The target is isochorismatase from Kurthia.

Target sequence: MTKEQFLAVMDDFVDGAIGEVALDESLQYVGVDSMRMMMAVEAFRASGSDVTFVELVRNPTLAAWMERIVK

Starting nanobody, numbered sequentially along the chain: QVQLAESGGGLVQAGGSLRLSCAASGRTSGILSLGWFRQAPGKERDFVAGILWNNGIPYYADSVKGRFTITRDNYKNTLYLQMDSLKPEDTAVYYCKGGSWDSDRDLYYAVWGQGTLVTVSS

Folding the sequences together gives this model.
């Protein structure tokens, strides 16, 4: 999954615009609750990632998720 | 610029089906994703379904999974939402959303259609 594709998926799940979310900000503060995290995991896994829900909940930031999922 | 035009909304009885269309035009080469959101009266706009444009991989909100199917026609640059087993709680204005990359500015931007009303009566 490319950085651009990752951002497009995340823009569907954050409150507001993905471009306004800081890399180290908790995604929970921008509306990404456990249900939205599960939807995002499905999208990432459908795109070929082996990421799990637990991995994403552990560090819920754009920086952590991009490091795990992009490339 | 990308432009989006929705169609296919209307009145349908509970248990019925409807198909929405979203035609993309303009600078479509940068499209990363297309998707559907909906806004019921007095509520915020909620995600329904999306599709990654380059590989056709769909993703859905839990509330519509198994009932709604998102598909694309790359030839027509058109997104479809097949809505089956409709419920009164599916009543909303449905908006097409496009996510695109502007390579000149190196940034993501979103565009929205004008919306199409779906009313599901009991």
């Amino acid at each position: 999954m490319t950085k651009e594709q990752f951002l497009a998926v995340m823009d569907d799940f954050v409150d507001g615009a993905i471009g306004e979310v800081a890399l180290d900000e908790s995604l929970q503060y921008v509306g990404v609750d456990s249900m939205r995290m599960m939807m995002a995991v499905e999208a990432f896994r459908a795109s070929g990632s082996d990421v799990t829900f637990v991995e994403l909940v552990r560090n819920p930031t754009l920086a952590a998720w991009m490091e795990r999922i992009v490339k | 610029q990308v432009q989006l035009a929705e169609s296919g909304g209307g009145l349908v009885q509970a248990g019925g089906s409807l198909r929405l269309s979203c035609a993309a035009s303009g600078r479509t080469s940068g499209i990363l994703s297309l998707g559907w959101f909906r806004q019921a009266p007095g509520k915020e706009r909620d995600f329904v379904a999306g599709i990654l444009w380059n590989n056709g991989i769909p993703y859905y909100a839990d509330s519509v999974k198994g009932r709604f199917t998102i598909t694309r026609d790359n030839y027509k640059n058109t997104l479809y939402l097949q809505m089956d087993s409709l419920k009164p709680e599916d009543t909303a204005v449905y908006y097409c959303k496009g996510g695109s990359w502007d390579s000149d500015r190196d940034l993501y931007y979103a565009v929205w259609g004008q919306g199409t009303l779906v009313t599901v009566s009991s």

All structures and effects on binding are computed, not measured, and reflect how a prediction model judges each interface.

## Step 1: L32->W, Y59->L, Y108->I

The calculation strongly disfavors the binder substitutions L32->W, Y59->L and Y108->I. In the starting design, L32 in CDR1 rests on target E4 and A8. Y59 in CDR2 lies against target V9, F13 and A43 and hydrogen-bonds to D12, while Y108 in CDR3 bonds to target D11. Losing both hydroxyls may matter, but the variant has no reliable pose to show the cause.

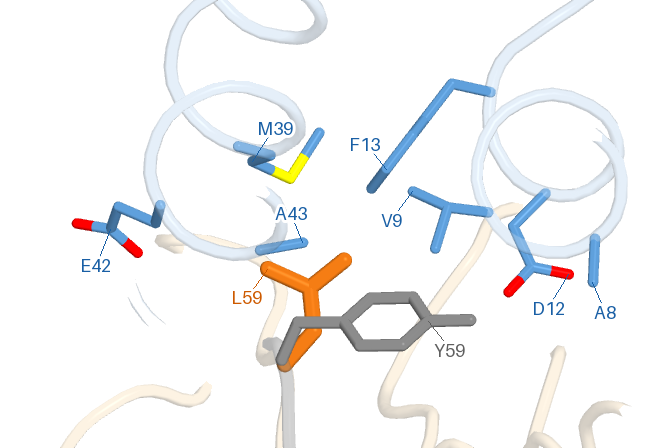
Y59->L is overlaid on the earlier pose near target V9, D12, F13 and A43, with the old side chain gray, the new one orange and target residues blue. In every panel, a dashed line is a polar contact in that particular model; the description keeps to bonds found in a majority of the models.

## Step 2: Y108->F

Y108->F leaves the modelled interface about as good as before, and the starting design remains the incumbent. Phenylalanine keeps the packing against target A8, D11 and I18 but gives up the hydrogen bond to D11, which therefore seems dispensable.

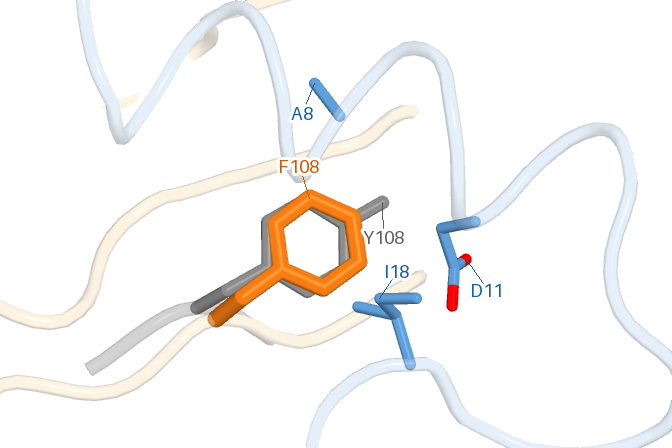
Y108->F is shown beside target A8, D11 and I18.

## Step 3: L32->V, S33->I, K97->V

With L32->V, S33->I and K97->V, the modelled interface deteriorates sharply, and the binder cannot be placed with confidence. In the incumbent, S33 in CDR1 only grazes target A8, whereas K97 in CDR3 forms salt bridges with target D11 and D12. Valine cannot pair with these acids, a plausible but unisolated cause.

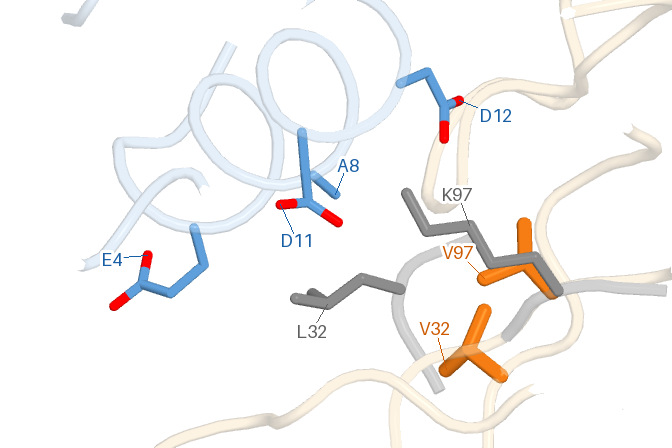
K97->V and L32->V are overlaid on the earlier pose near target E4, A8, D11 and D12.

## Step 4: L32->T, N54->G, K97->D

L32->T, N54->G and K97->D are together disfavored by the calculation. The binder adopts a different pose, where T32 hydrogen-bonds to target R36 and D97 only brushes target M35. Position 54 in CDR2 loses its bond to target Q5. Repulsion between the new aspartate and target D11 and D12 may drive the move.

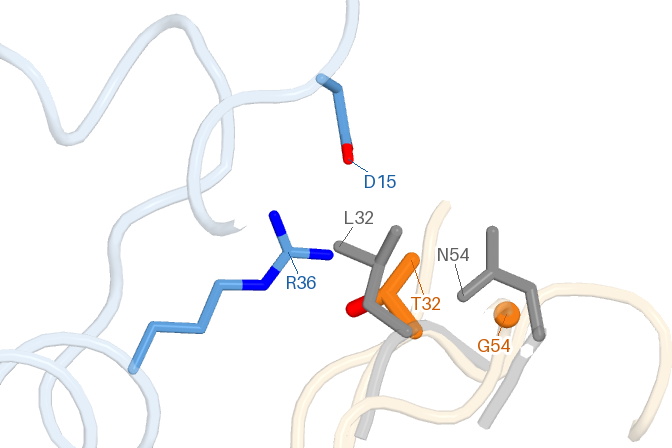
L32->T and N54->G appear with target D15 and R36, the old binder overlaid on the new pose.

## Step 5: A110->T

The single CDR3 substitution A110->T is strongly disfavored by the calculation. Alanine makes only marginal contact with target D11, and the threonine variant has no dependable pose. The contacts do not explain so large an effect.

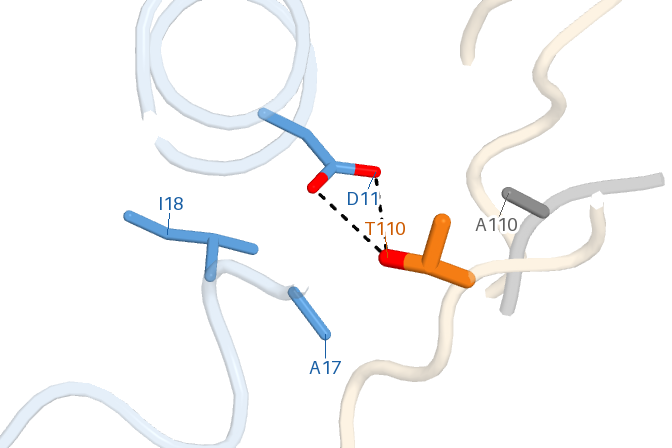
A110->T is shown near target D11, A17 and I18.

## Step 6: I57->F, W101->Y, Y108->D

After I57->F, W101->Y and Y108->D, the modelled interface deteriorates greatly, leaving the pose uncertain. The incumbent's I57 in CDR2 touches target A46, and its W101 in CDR3 covers target E4 and L7. Aspartate at 108 would replace a ring with a negative charge beside target D11, although any of the three changes could contribute.

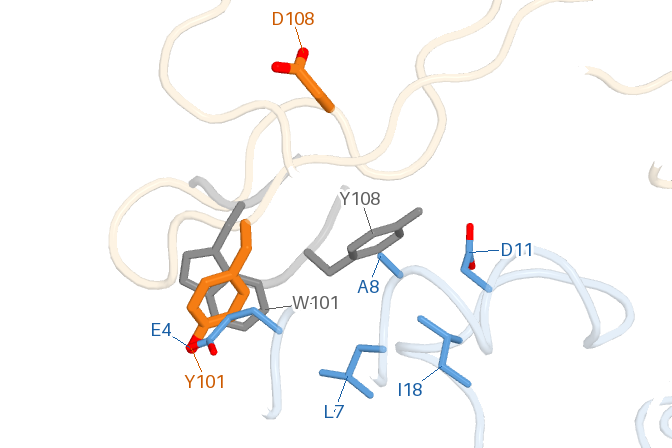
W101->Y and Y108->D are overlaid on the earlier pose near target E4, L7, D11 and I18.

## Step 7: L32->V

On its own, L32->V is favored by the calculation, and the variant becomes the incumbent. Valine retains target E4 and A8 and adds Q5, which binder L52 in CDR2 now also touches. The shorter side chain may let both loops settle against this helix. The result also suggests that the loss in step 3 involves the other substitutions.

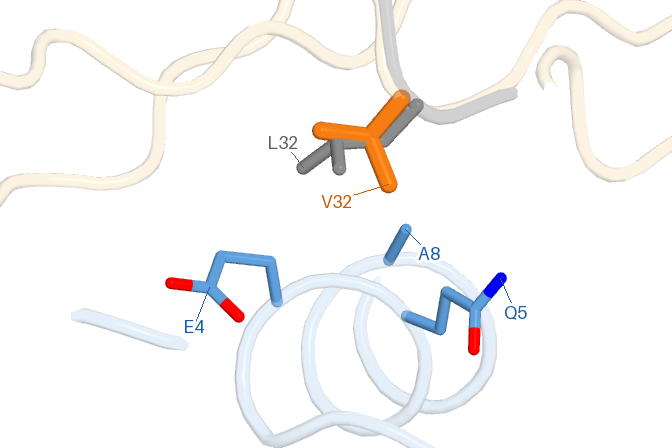
L32->V is shown against target E4, Q5 and A8.

## Step 8: N54->S, G99->F, A110->T

With N54->S, G99->F and A110->T, the modelled interface improves, and all three join V32 in the incumbent. Where G99 in CDR3 has no stable contact, phenylalanine lies against target L7, A8, D11 and I18. T110 hydrogen-bonds to target D11, S54 keeps the bond to target Q5, and Y108 shifts to target E4 and L7, bonding to E4. In exchange, binder V32 leaves target Q5, W101 leaves target E4, and K97 loses its bond to the target D11 backbone.

Covering a largely nonpolar patch with a ring is a likely source of the gain, but no substitution is isolated. Given step 5, the effect of T110 appears to depend on its surroundings.

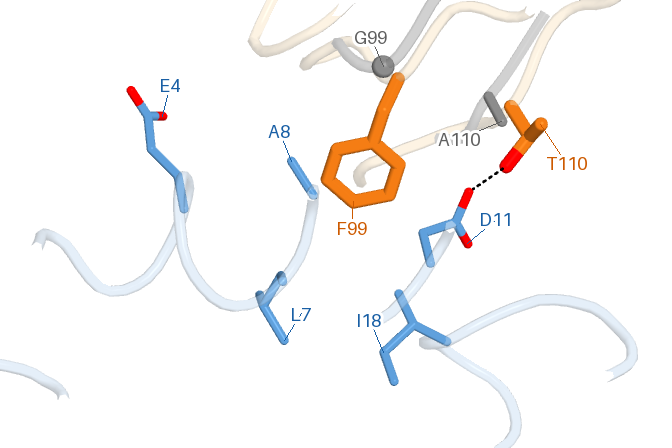
G99->F and A110->T are shown with target L7, A8, D11 and I18.

## Step 9: S29->D, V32->I, S54->D

The calculation is essentially indifferent to S29->D, V32->I and S54->D, so the incumbent stays. Position 29 in CDR1 makes no lasting contact as either residue. I32 touches target E4 and A8 as valine does, and D54 preserves the hydrogen bond to target Q5.

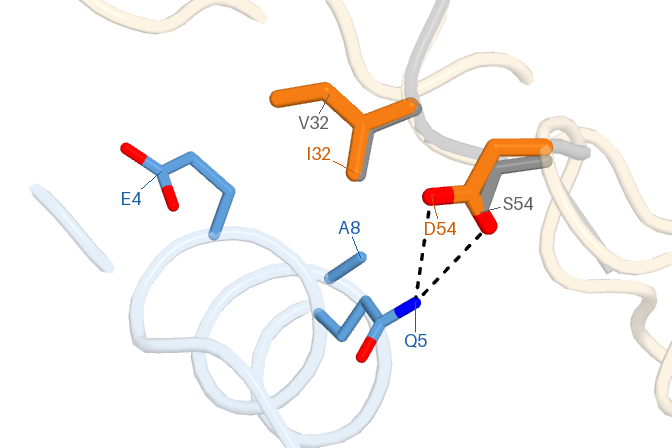
V32->I and S54->D are shown beside target E4, Q5 and A8.

## Step 10: V32->L

The reversion V32->L leaves the modelled interface about level and is not adopted. Leucine keeps target E4 but loses A8. The contact of binder I57 with target S47 and the bond from Y108 to target E4 also disappear. Valine's earlier advantage thus seems to fade once the step 8 substitutions are present.

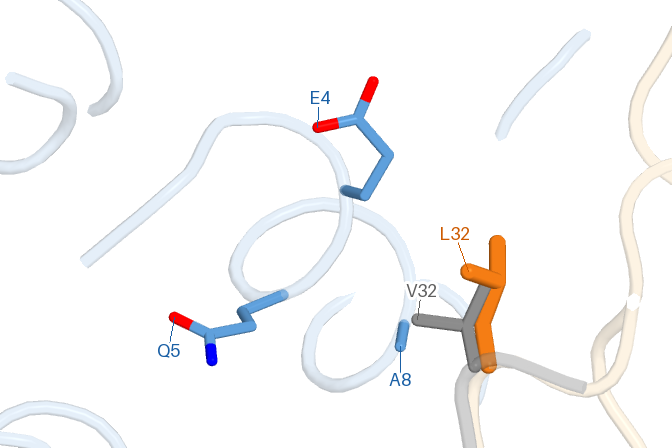
V32->L is shown near target E4, Q5 and A8.

## Step 11: S33->L, F99->R, Y108->L

S33->L, F99->R and Y108->L are heavily disfavored by the calculation, and no trustworthy pose emerges. Arginine would bring a charge to target L7, A8 and I18, which F99 covers with a nonpolar ring. Added bulk at 33 and the loss of the ring over target E4 and L7 may also hurt.

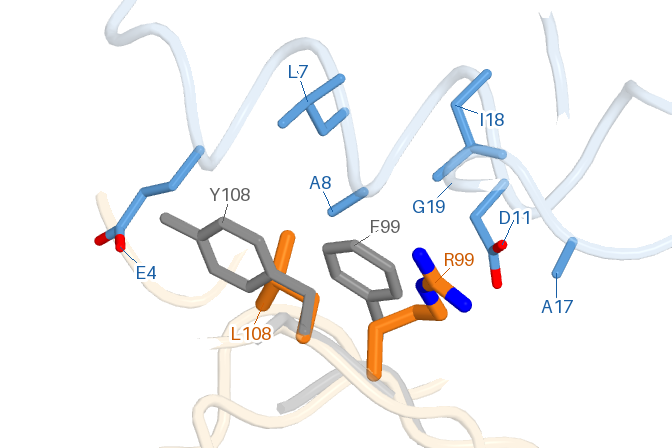
F99->R and Y108->L are overlaid on the earlier pose near target E4, L7, A8, D11 and I18.

## Step 12: Y59->F, F99->W, Y108->T

Under Y59->F, F99->W and Y108->T, the modelled interface deteriorates severely, with no clear placement of the binder. F59 lacks the hydroxyl that bonds to target D12, W99 may be too large for its site, and T108 offers less surface to target E4 and L7. These possible causes cannot be separated.

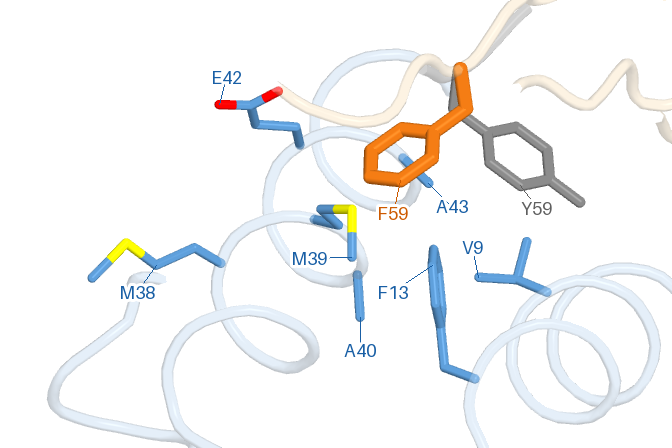
Y59->F is overlaid on the earlier pose among target V9, F13, M39 and A43.

## Step 13: F99->H

The calculation strongly disfavors F99->H. Histidine still meets target A8 and D11 and gains a hydrogen bond to D12, but loses L7 and I18. Binder Y108 also leaves target L7, T110 loses its bond to target D11, and V32 trades target A8 for Q5. This single substitution suggests that nonpolar coverage at 99 is worth more than an added polar bond.

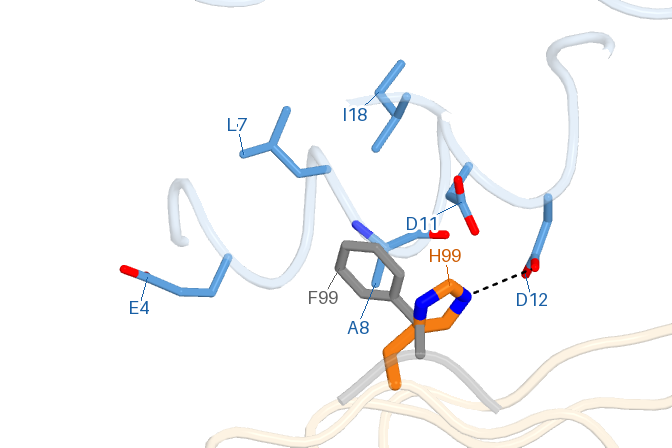
F99->H is shown with target L7, A8, D11, D12 and I18.

## Step 14: V32->N, L52->N, F99->Y

V32->N, L52->N and F99->Y make the modelled interface deteriorate steeply, and the pose becomes unreliable. Each adds a polar group at a packing site: 32 against target E4 and A8, 52 against target Q5, and 99 against the target patch around L7 and I18. The cost of burying those groups may explain the result.

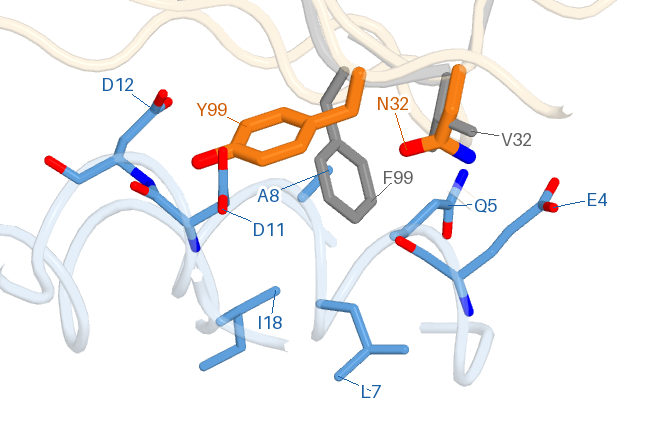
F99->Y and V32->N are overlaid on the earlier pose near target E4, L7, A8 and I18.

## Step 15: V32->M, S33->T, Y108->W

The combination of V32->M, S33->T and Y108->W is disfavored by the calculation. Several contacts appear: binder M32 reaches target Q5, T33 rests on target A8, L52 meets target V9, and K97 regains its bond to the target D11 backbone. However, W108 touches target E4 without a hydrogen bond, and both it and F99 lose target L7. Uncovering that leucine may outweigh the gains.

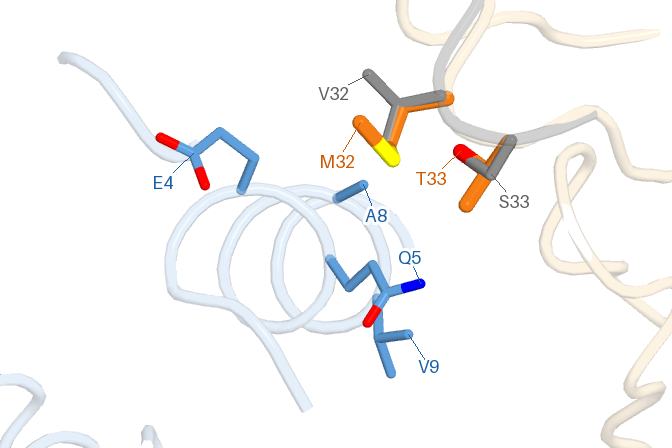
V32->M and S33->T are shown against target E4, Q5, A8 and V9.

## Step 16: S54->G, I57->L, Y108->F

S54->G, I57->L and Y108->F are neither favored nor disfavored, and the incumbent stands. L57 keeps the packing on target A46 and S47, as F108 does on target E4 and L7. The hydrogen bonds from 54 to target Q5 and from 108 to target E4 vanish, suggesting that neither is essential.

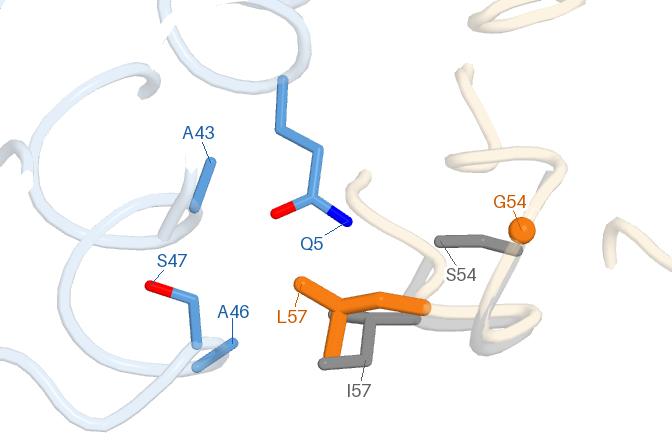
I57->L and S54->G are shown with target Q5, A46 and S47.

## Step 17: G50->S

With G50->S in CDR2, the modelled interface deteriorates drastically. Glycine has no persistent target contact and the variant has no credible pose, so contacts offer no explanation. One possibility is that even a small side chain crowds the space near target D12.

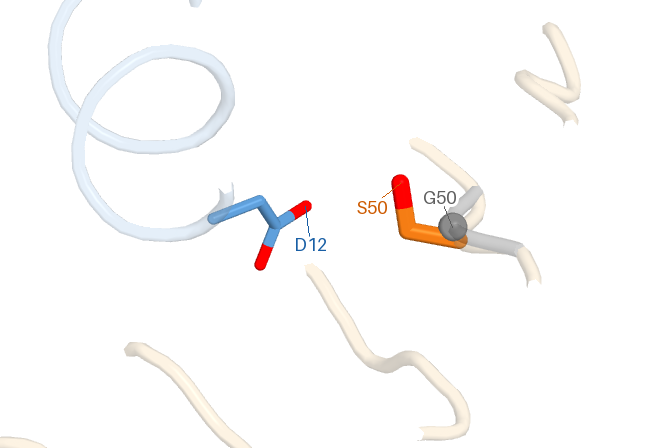
G50->S is overlaid on the earlier pose near target D12.

## Step 18: S54->D

S54->D alone makes no appreciable difference to the calculation and is not carried forward. Aspartate, like serine, hydrogen-bonds to target Q5, in keeping with the tolerance seen at this position in steps 9 and 16.

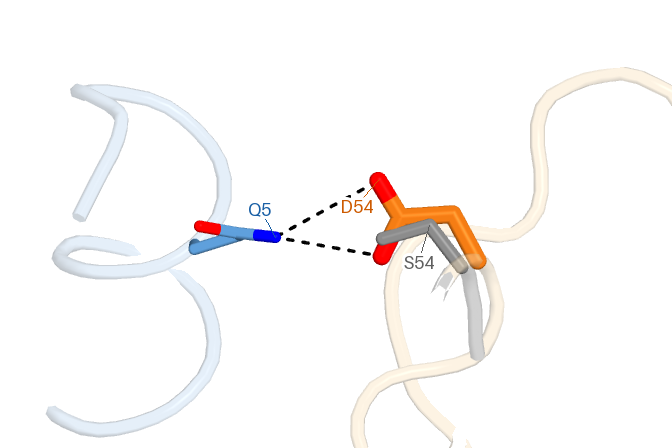
S54->D is shown beside target Q5.

## What the target wants from a binder

The best design is the incumbent from step 8, carrying L32->V, N54->S, G99->F and A110->T. The calculation greatly favors it over the start and predicts its interface with confidence.

Final sequence: QVQLAESGGGLVQAGGSLRLSCAASGRTSGIVSLGWFRQAPGKERDFVAGILWSNGIPYYADSVKGRFTITRDNYKNTLYLQMDSLKPEDTAVYYCKGFSWDSDRDLYYTVWGQGTLVTVSS

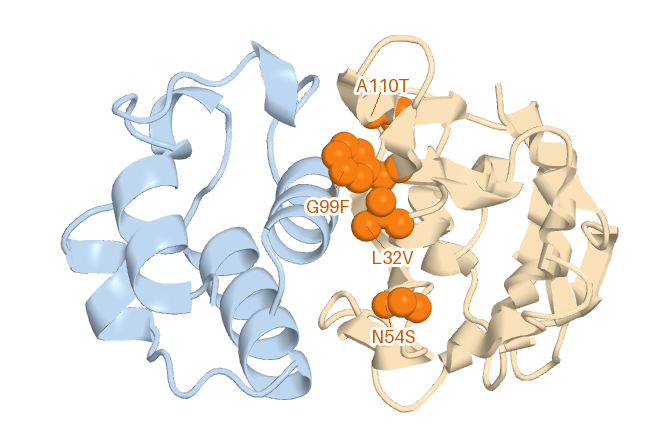
The whole final complex is shown with the target pale blue, the binder pale orange and side chains that differ from the start as orange spheres.

The predictions favor nonpolar aromatic cover for target L7, A8 and I18, supplied by binder F99, with tyrosine or phenylalanine at 108 over target E4 and L7. Beside this patch, they favor positive charge and hydrogen-bond donors facing target D11 and D12. Binder K97 pairs with both acids, T110 bonds to D11, and Y59 bonds to D12 while covering target V9, F13 and A43. The evidence for K97 and Y59 comes only from combined substitutions, and T110 is favored only alongside the other retained changes. Binder framework residues complete the interface, though none is varied: F37 and F47 lie against target D12, and K65 pairs with target E42.

The edges are more permissive. Binder position 32 accepts valine, isoleucine or leucine in the final background, 57 accepts isoleucine or leucine, and 54 accepts serine, aspartate or glycine.

The predictions argue most directly against histidine at binder 99 and serine in place of G50. Combined substitutions also caution against other polar or larger residues at 99, nonaromatic residues or tryptophan at 108, and replacement of K97 or Y59.